# A minibinder for a mycobacterial DUF4174 protein

The starting design is a 65-residue minibinder that lays two helices against a DUF4174 domain-containing protein from Mycobacteriaceae.

Starting design: SELLRKFLIMKKYFEKTIEELEQELAKTGSEEVAAKLAEARSDFKKFKAWYAPKFKKEAERLRNN

Target: MIVAAGLRSLRDRCGDDELGDYRWERRPLLVFAPTLSDPRLAETLSRTEASRCDFASRDVMLGQVLATGSSALDGQPVDAEQSKRLRTQFEVDAAAFTVVLIGKDGGEKLRVTGVPDLQHIYAVIDGIPLRGNESRANPRRC

Structure prediction before any mutation:
């Protein structure tokens, strides 16, 4: 699929195919790693599991984007070409470990190059104006 | 339709968020609140722009059934 260049960045246009289903519904947290065996990936996944209620209550969707190996978005497999498009869109090198938080607007909100502090991620989300009304409408999500 | 339902739920959240920020800004004059209001208004515009072509395609599909 070729998308004509316009006033939008190539990153925005490439990402709409893989992340479009989540636009205005979920907040993707993309964990880019070289392989499944990366210890930073393992630690990040362990932390997200330990914090799954806070994760779910903020509509955070976990994406596991591997340069080599089986990638997934919200537990749904993505193929190697989709994984490559995501890495290109977010400018993450195949050898790098990078975690990117994406808002419901599709915009990048936070980027870290190591195991993330999930409390910092939640603080960033909780400062978003729309988030206040989400939490009041659904005060408990667990 | 499911498309319309998702749109209306989020539209309601946006309208409520903007209304509350407008009221808080009127009470406080806070520059932080003004910045949040500007962000919410910008996001609402992007949200409507995301859905507009989807509604056009849905209307065409239903008309052609």
């Amino acid at each position: 699929m070729i998308v004509a260049a316009g006033l939008r960045s190539l990153r925005d246009r490439c990402g709409d195919d893989e992340l479009g289903d989540y636009r205005w519904e979920r907040r993707p947290l993309l964990v880019f790693a070289p392989t499944l065996s990366d210890p930073r990936l393992a630690e990040t996944l362990s932390r997200t599991e330990a914090s799954r209620c806070d994760f779910a209550s903020r509509d955070v969707m976990l994406g596991q984007v591997l340069a080599t190996g089986s990638s997934a978005l919200d537990g749904q497999p993505v193929d190697a070409e989709q994984s490559k498009r995501l890495r290109t869109q977010f400018e993450v090198d195949a050898a790098a470990f990078t975690v990117v938080l994406i808002g419901k607007d599709g915009g990048e909100k936070l980027r870290v190059t190591g195991v993330p502090d999930l409390q910092h991620i939640y603080a960033v989300i909780d400062g978003i104006p729309l988030r206040g009304n989400e939490s009041r409408a659904n005060p408990r999500r667990c | 339709s499911e498309l319309l339902r998702k749109f209306l739920i989020m539209k309601k959240y946006f309208e409520k968020t903007i209304e509350e920020l407008e009221q808080e800004l009127a009470k406080t004059g806070s520059e932080e609140v003004a910045a949040k209001l500007a962000e919410a208004r910008s996001d609402f515009k992007k949200f409507k722009a995301w859905y507009a072509p989807k509604f056009k395609k849905e209307a065409e599909r239903l008309r052609n059934n």

All structures and effects on binding described here are computed, not measured.

Binder residues F14, F47 and W50 gather around the target's W24, which lies in a loop. The binder's first helix also runs along target residues P129, L130, N133 and A137, and forms salt bridges from K6 to target E25 and from E20 to target R136. Each round makes replacements in the running best, initially the starting design.

## The salt bridges and the approach to target P129

Round 1 makes K6D and M10Q in the first helix, where K6 pairs with target E25 and M10 rests on target L130. The combination is predicted to be very damaging, and no reliable pose emerges. Aspartate probably turns an attraction to E25 into repulsion, though a more polar position 10 may contribute.

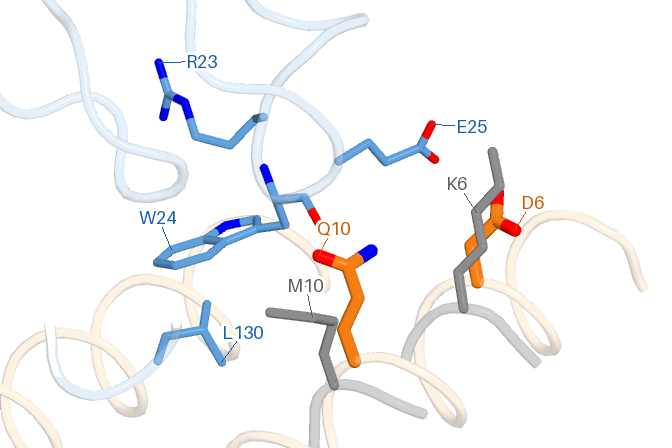
K6D and M10Q near target R23, W24, E25 and L130, with old side chains gray, new ones orange and target residues blue. Here and below, any dashes link polar atoms that lie close in one sampled model; some don't hold up in repeat predictions, and the text doesn't count them.

Round 2 combines K6N, at the same salt bridge, with A40I, at a second-helix site lacking steady target contact. This variant is expected to be a weaker binder, and its placement is uncertain. Asparagine cannot supply the charge, and isoleucine may crowd a space suited to alanine.

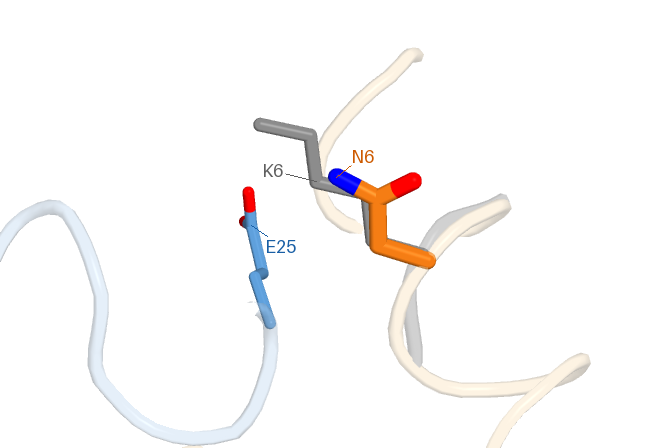
K6N beside target E25, with the variant laid onto the earlier pose.

Round 3 tries K36E and A40G in the second helix; of the two old residues, only K36 leans on target P129. The pair is predicted to be tolerated, without gain, and is not kept. E36 only grazes the proline, G40 makes no steady contact, and binder E39 comes near the like-charged target D105. The lysine's packing appears dispensable here.

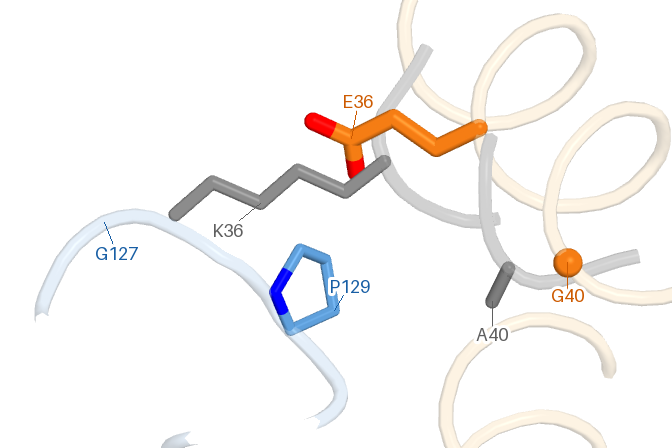
K36E and A40G with target G127 and P129.

Round 4 introduces E20V and K46R. E20 hydrogen-bonds to target N133 besides pairing with R136, while K46 brushes target W24 and D105. A weaker binder is expected, with no dependable pose. Valine can make neither of glutamate's polar interactions, a plausible cause, although the arginine's effect cannot be separated.

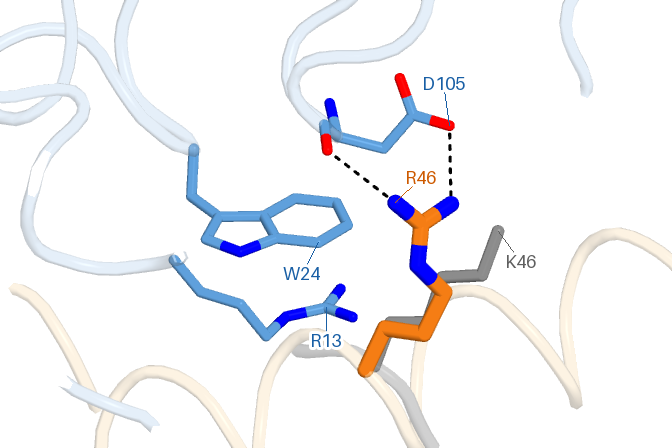
K46R among target R13, W24 and D105.

In round 5, K6L and E20W replace the partners of target E25 and R136. Together they are predicted to be severely damaging. The binder has no convincing placement, perhaps because hydrophobic side chains cannot make up for losing both salt bridges.

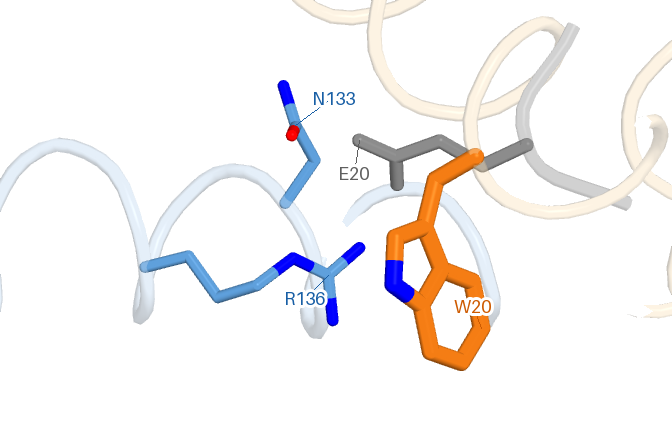
E20W beside target N133 and R136.

Round 6 makes K16P and K36V, at lysines that lie against target N133 and P129 respectively. The result is expected to be a weaker binder, and its pose is unresolved. Proline lacks the backbone hydrogen-bond donor that a helix relies on, so it may distort the first helix.

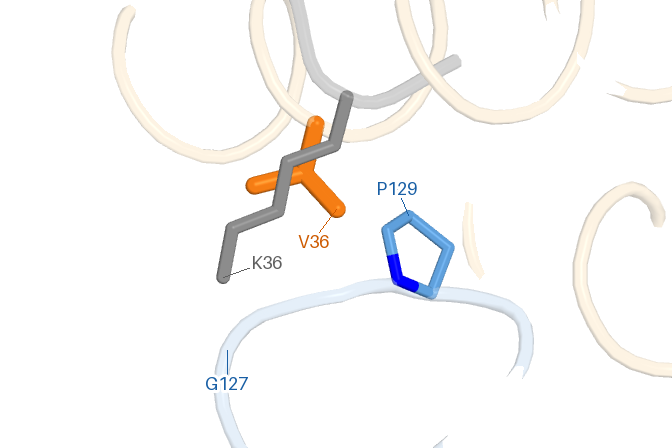
K36V near target G127 and P129.

Round 7 pairs E20K, facing target N133 and R136, with K36L, facing target P129. These replacements are predicted to be damaging, and leave no trustworthy pose. Lysine at position 20 would put a positive charge beside the target's arginine, a likely source of repulsion.

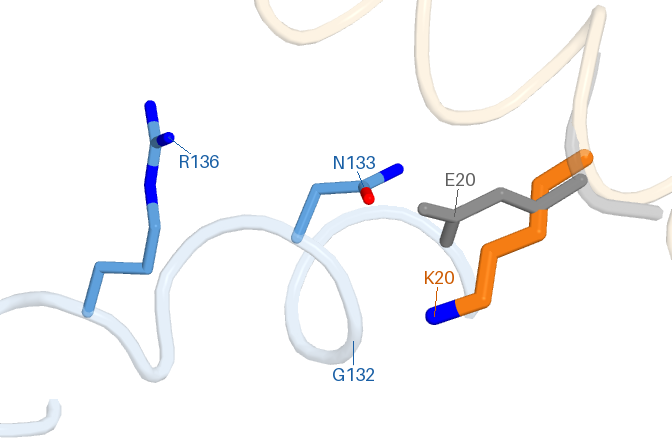
E20K with target G132, N133 and R136.

## The rim around target W24

Round 8 brings in M10F and W50F. M10 contacts target L130, and W50 spreads over target G20, R23 and W24. A much weaker binder is expected, with no settled placement. Phenylalanine may cover too little at position 50, be too rigid at position 10, or both.

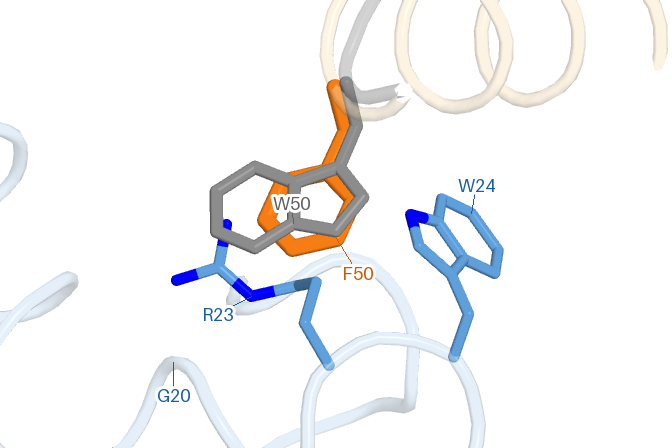
W50F against target G20, R23 and W24.

Round 9 tests K16F and Y51I, where K16 rests on target N133 and Y51 skims target W24. The changes are predicted to be tolerated, and the starting design remains the running best. F16 still meets N133, while I51 has no steady contact. Binder K6 gains contact with target W24, but binder E20 loses its hydrogen bond to N133; such shifts may cancel out.

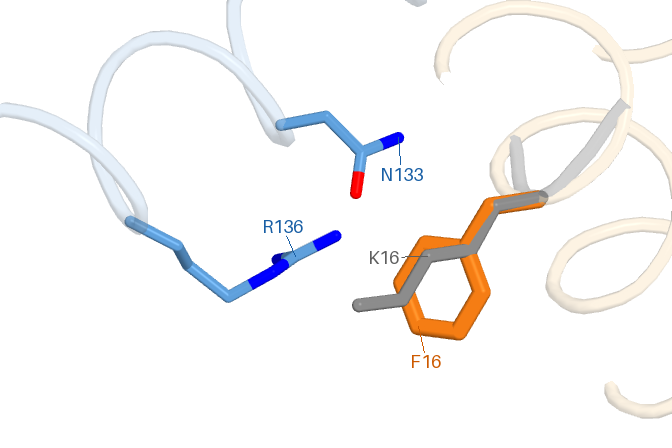
K16F near target N133 and R136, with the old binder laid onto the new pose.

## The target surface from P129 to A137

Round 10 makes E20Q and L21W. E20 engages target N133 and R136, whereas L21 hardly reaches target P129. The pair is predicted to be advantageous and becomes the running best. Q20 keeps the hydrogen bond but gives up the salt bridge. W21 lies against P129 and hydrogen-bonds to its backbone, and binder K36 gains a hydrogen bond to the backbone of target G127. Tryptophan's broad ring and NH donor plausibly outweigh the lost charge pair, though neither replacement is tested alone.

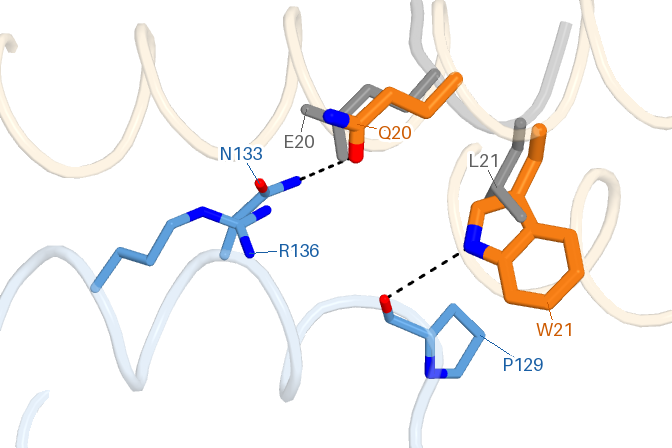
E20Q and L21W with target P129, N133 and R136.

Round 11 tries Y13I and Y51R. Y13 sits on target A137, and Y51 now lightly touches target E25. This variant is expected to be a weaker binder than the running best. I13 reaches target L130, N133, E134 and A137, and R51 forms a salt bridge with E25. However, binder K6 and T17 lose their packing against target E25 and P129 respectively. The contacts do not clearly explain the decline.

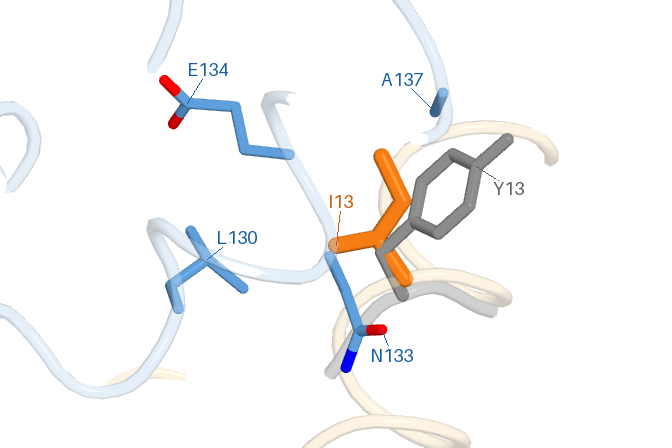
Y13I among target L130, N133, E134 and A137.

## The aromatic contacts with target W24 and P129

Round 12 introduces F14V and W21D. F14 nestles against target W24 and L130, and W21 covers target P129. The replacements are predicted to be highly damaging, with no reliable pose. Both remove a large ring, so lost hydrophobic packing is the likely cause.

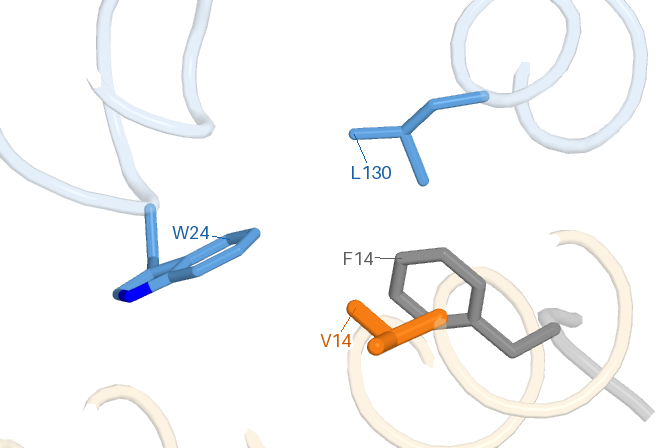
F14V beside target W24 and L130.

Round 13 combines M10H with F47I. M10 now only grazes target W24 and L130, while F47 presses on W24. The design is expected to be a far weaker binder and cannot be placed with confidence. Branched isoleucine may fit the tryptophan less well than a flat ring does, though histidine could share the blame.

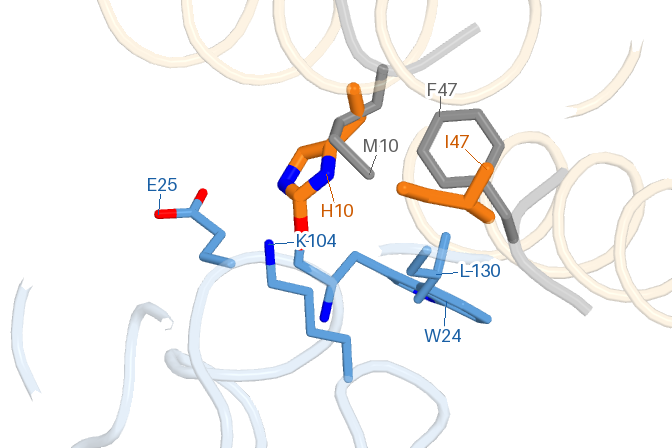
M10H and F47I with target W24, E25, K104 and L130.

Round 14 makes E39R and F47L, at second-helix residues touching target P129 and W24 respectively. This pair is predicted to be very damaging, and the pose is again uncertain. Both variants lacking F47 fare badly, suggesting that its ring matters, but each carries another replacement.

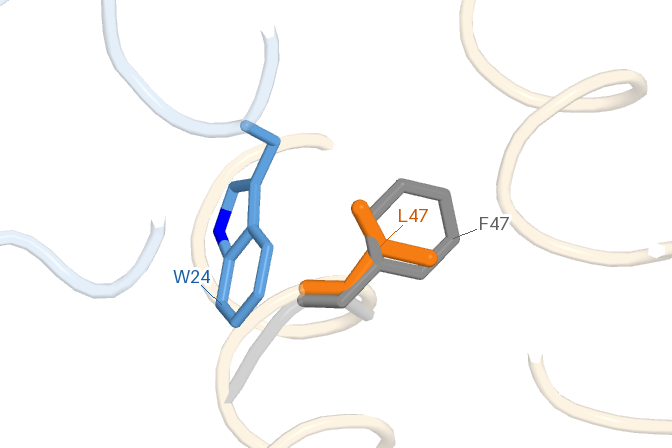
F47L beside target W24, with the variant laid onto the earlier pose.

## The face of the binder's first helix

Round 15 makes Y13L and Q20E, where Y13 contacts target A137 and Q20 hydrogen-bonds to target N133. A much stronger binder is expected, and both replacements join W21 in the running best. L13 fits against N133 and A137, and E20 recovers the salt bridge with target R136 while keeping the hydrogen bond. The restored charge pair probably helps. Leucine may too: it suits helices better than the isoleucine of round 11.

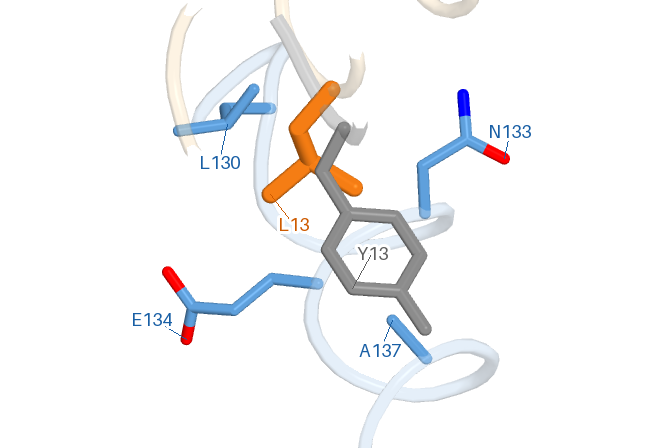
Y13L among target L130, N133, E134 and A137.

Round 16 tries K16M and W21L, at the residues lying against target N133 and P129 respectively. The combination is predicted to be severely damaging and yields no dependable pose. Leucine lacks tryptophan's reach and side-chain hydrogen bond. Since position 16 accepts phenylalanine in round 9, losing W21 is the likelier cause.

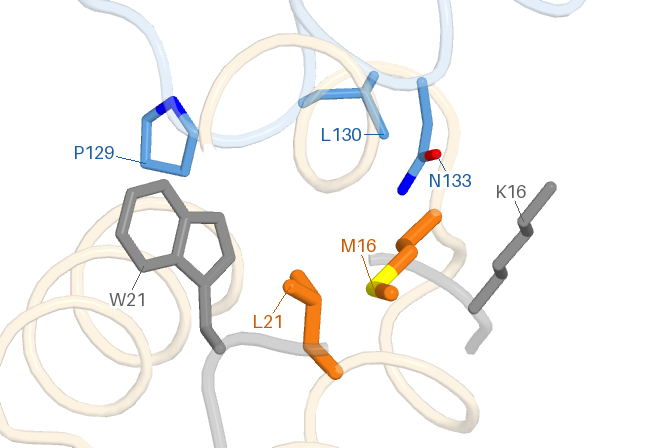
K16M and W21L near target P129, L130 and N133, with the variant laid onto the earlier pose.

Round 17 pairs M10R with E31Q. M10 brushes target W24 and L130, and E31, in the second helix, has no steady target contact. The pair is predicted to be tolerated, leaving the running best unchanged. R10 rests on W24, hydrogen-bonds to its backbone and pairs with target E134, while Q31 stays uninvolved. These gains may be offset because R10 nears the positive target K104 and binder K6 loses its salt bridge.

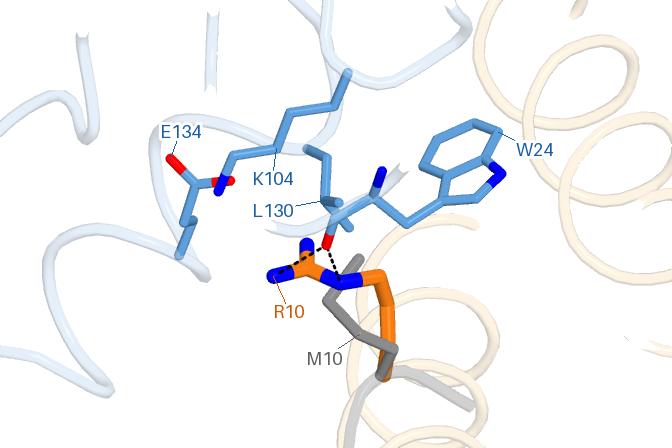
M10R with target W24, K104, L130 and E134.

## The whole interface

The best design comes from round 15. It differs from the start by Y13L and L21W, has a confidently modelled interface, and is expected to be a much stronger binder.

Final design: SELLRKFLIMKKLFEKTIEEWEQELAKTGSEEVAAKLAEARSDFKKFKAWYAPKFKKEAERLRNN

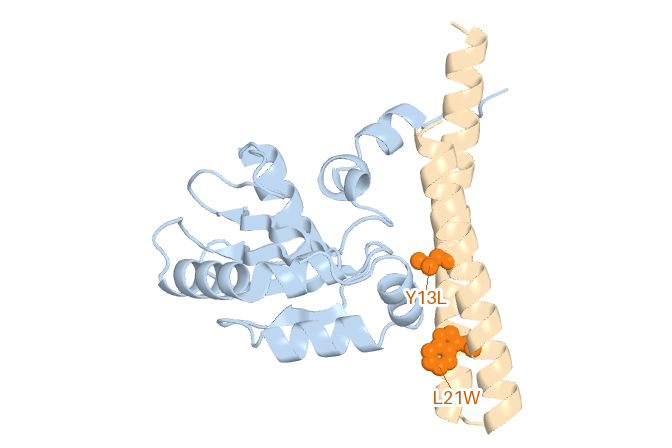
The final complex, with the target pale blue, the binder pale orange, and the Y13L and L21W side chains as orange spheres.

The predictions favor aromatic side chains around target W24, supplied by binder F14, F47 and W50, and a tryptophan at binder position 21 that covers target P129 and bonds to its backbone. Along the adjoining target helix, they favor binder L13 against A137, binder T17 and E20 hydrogen-bonding to N133, and that glutamate paired with R136. At binder position 6, lysine complements target E25.

Binder positions 10, 16 and 36 allow some variation. Because every replacement comes paired with another, single-position rules remain inferences. With that caution, the predictions argue against shrinking the aromatic residues at 14, 21, 47 and 50, putting hydrophobic or oppositely charged side chains at 6 and 20, or placing proline within the first helix.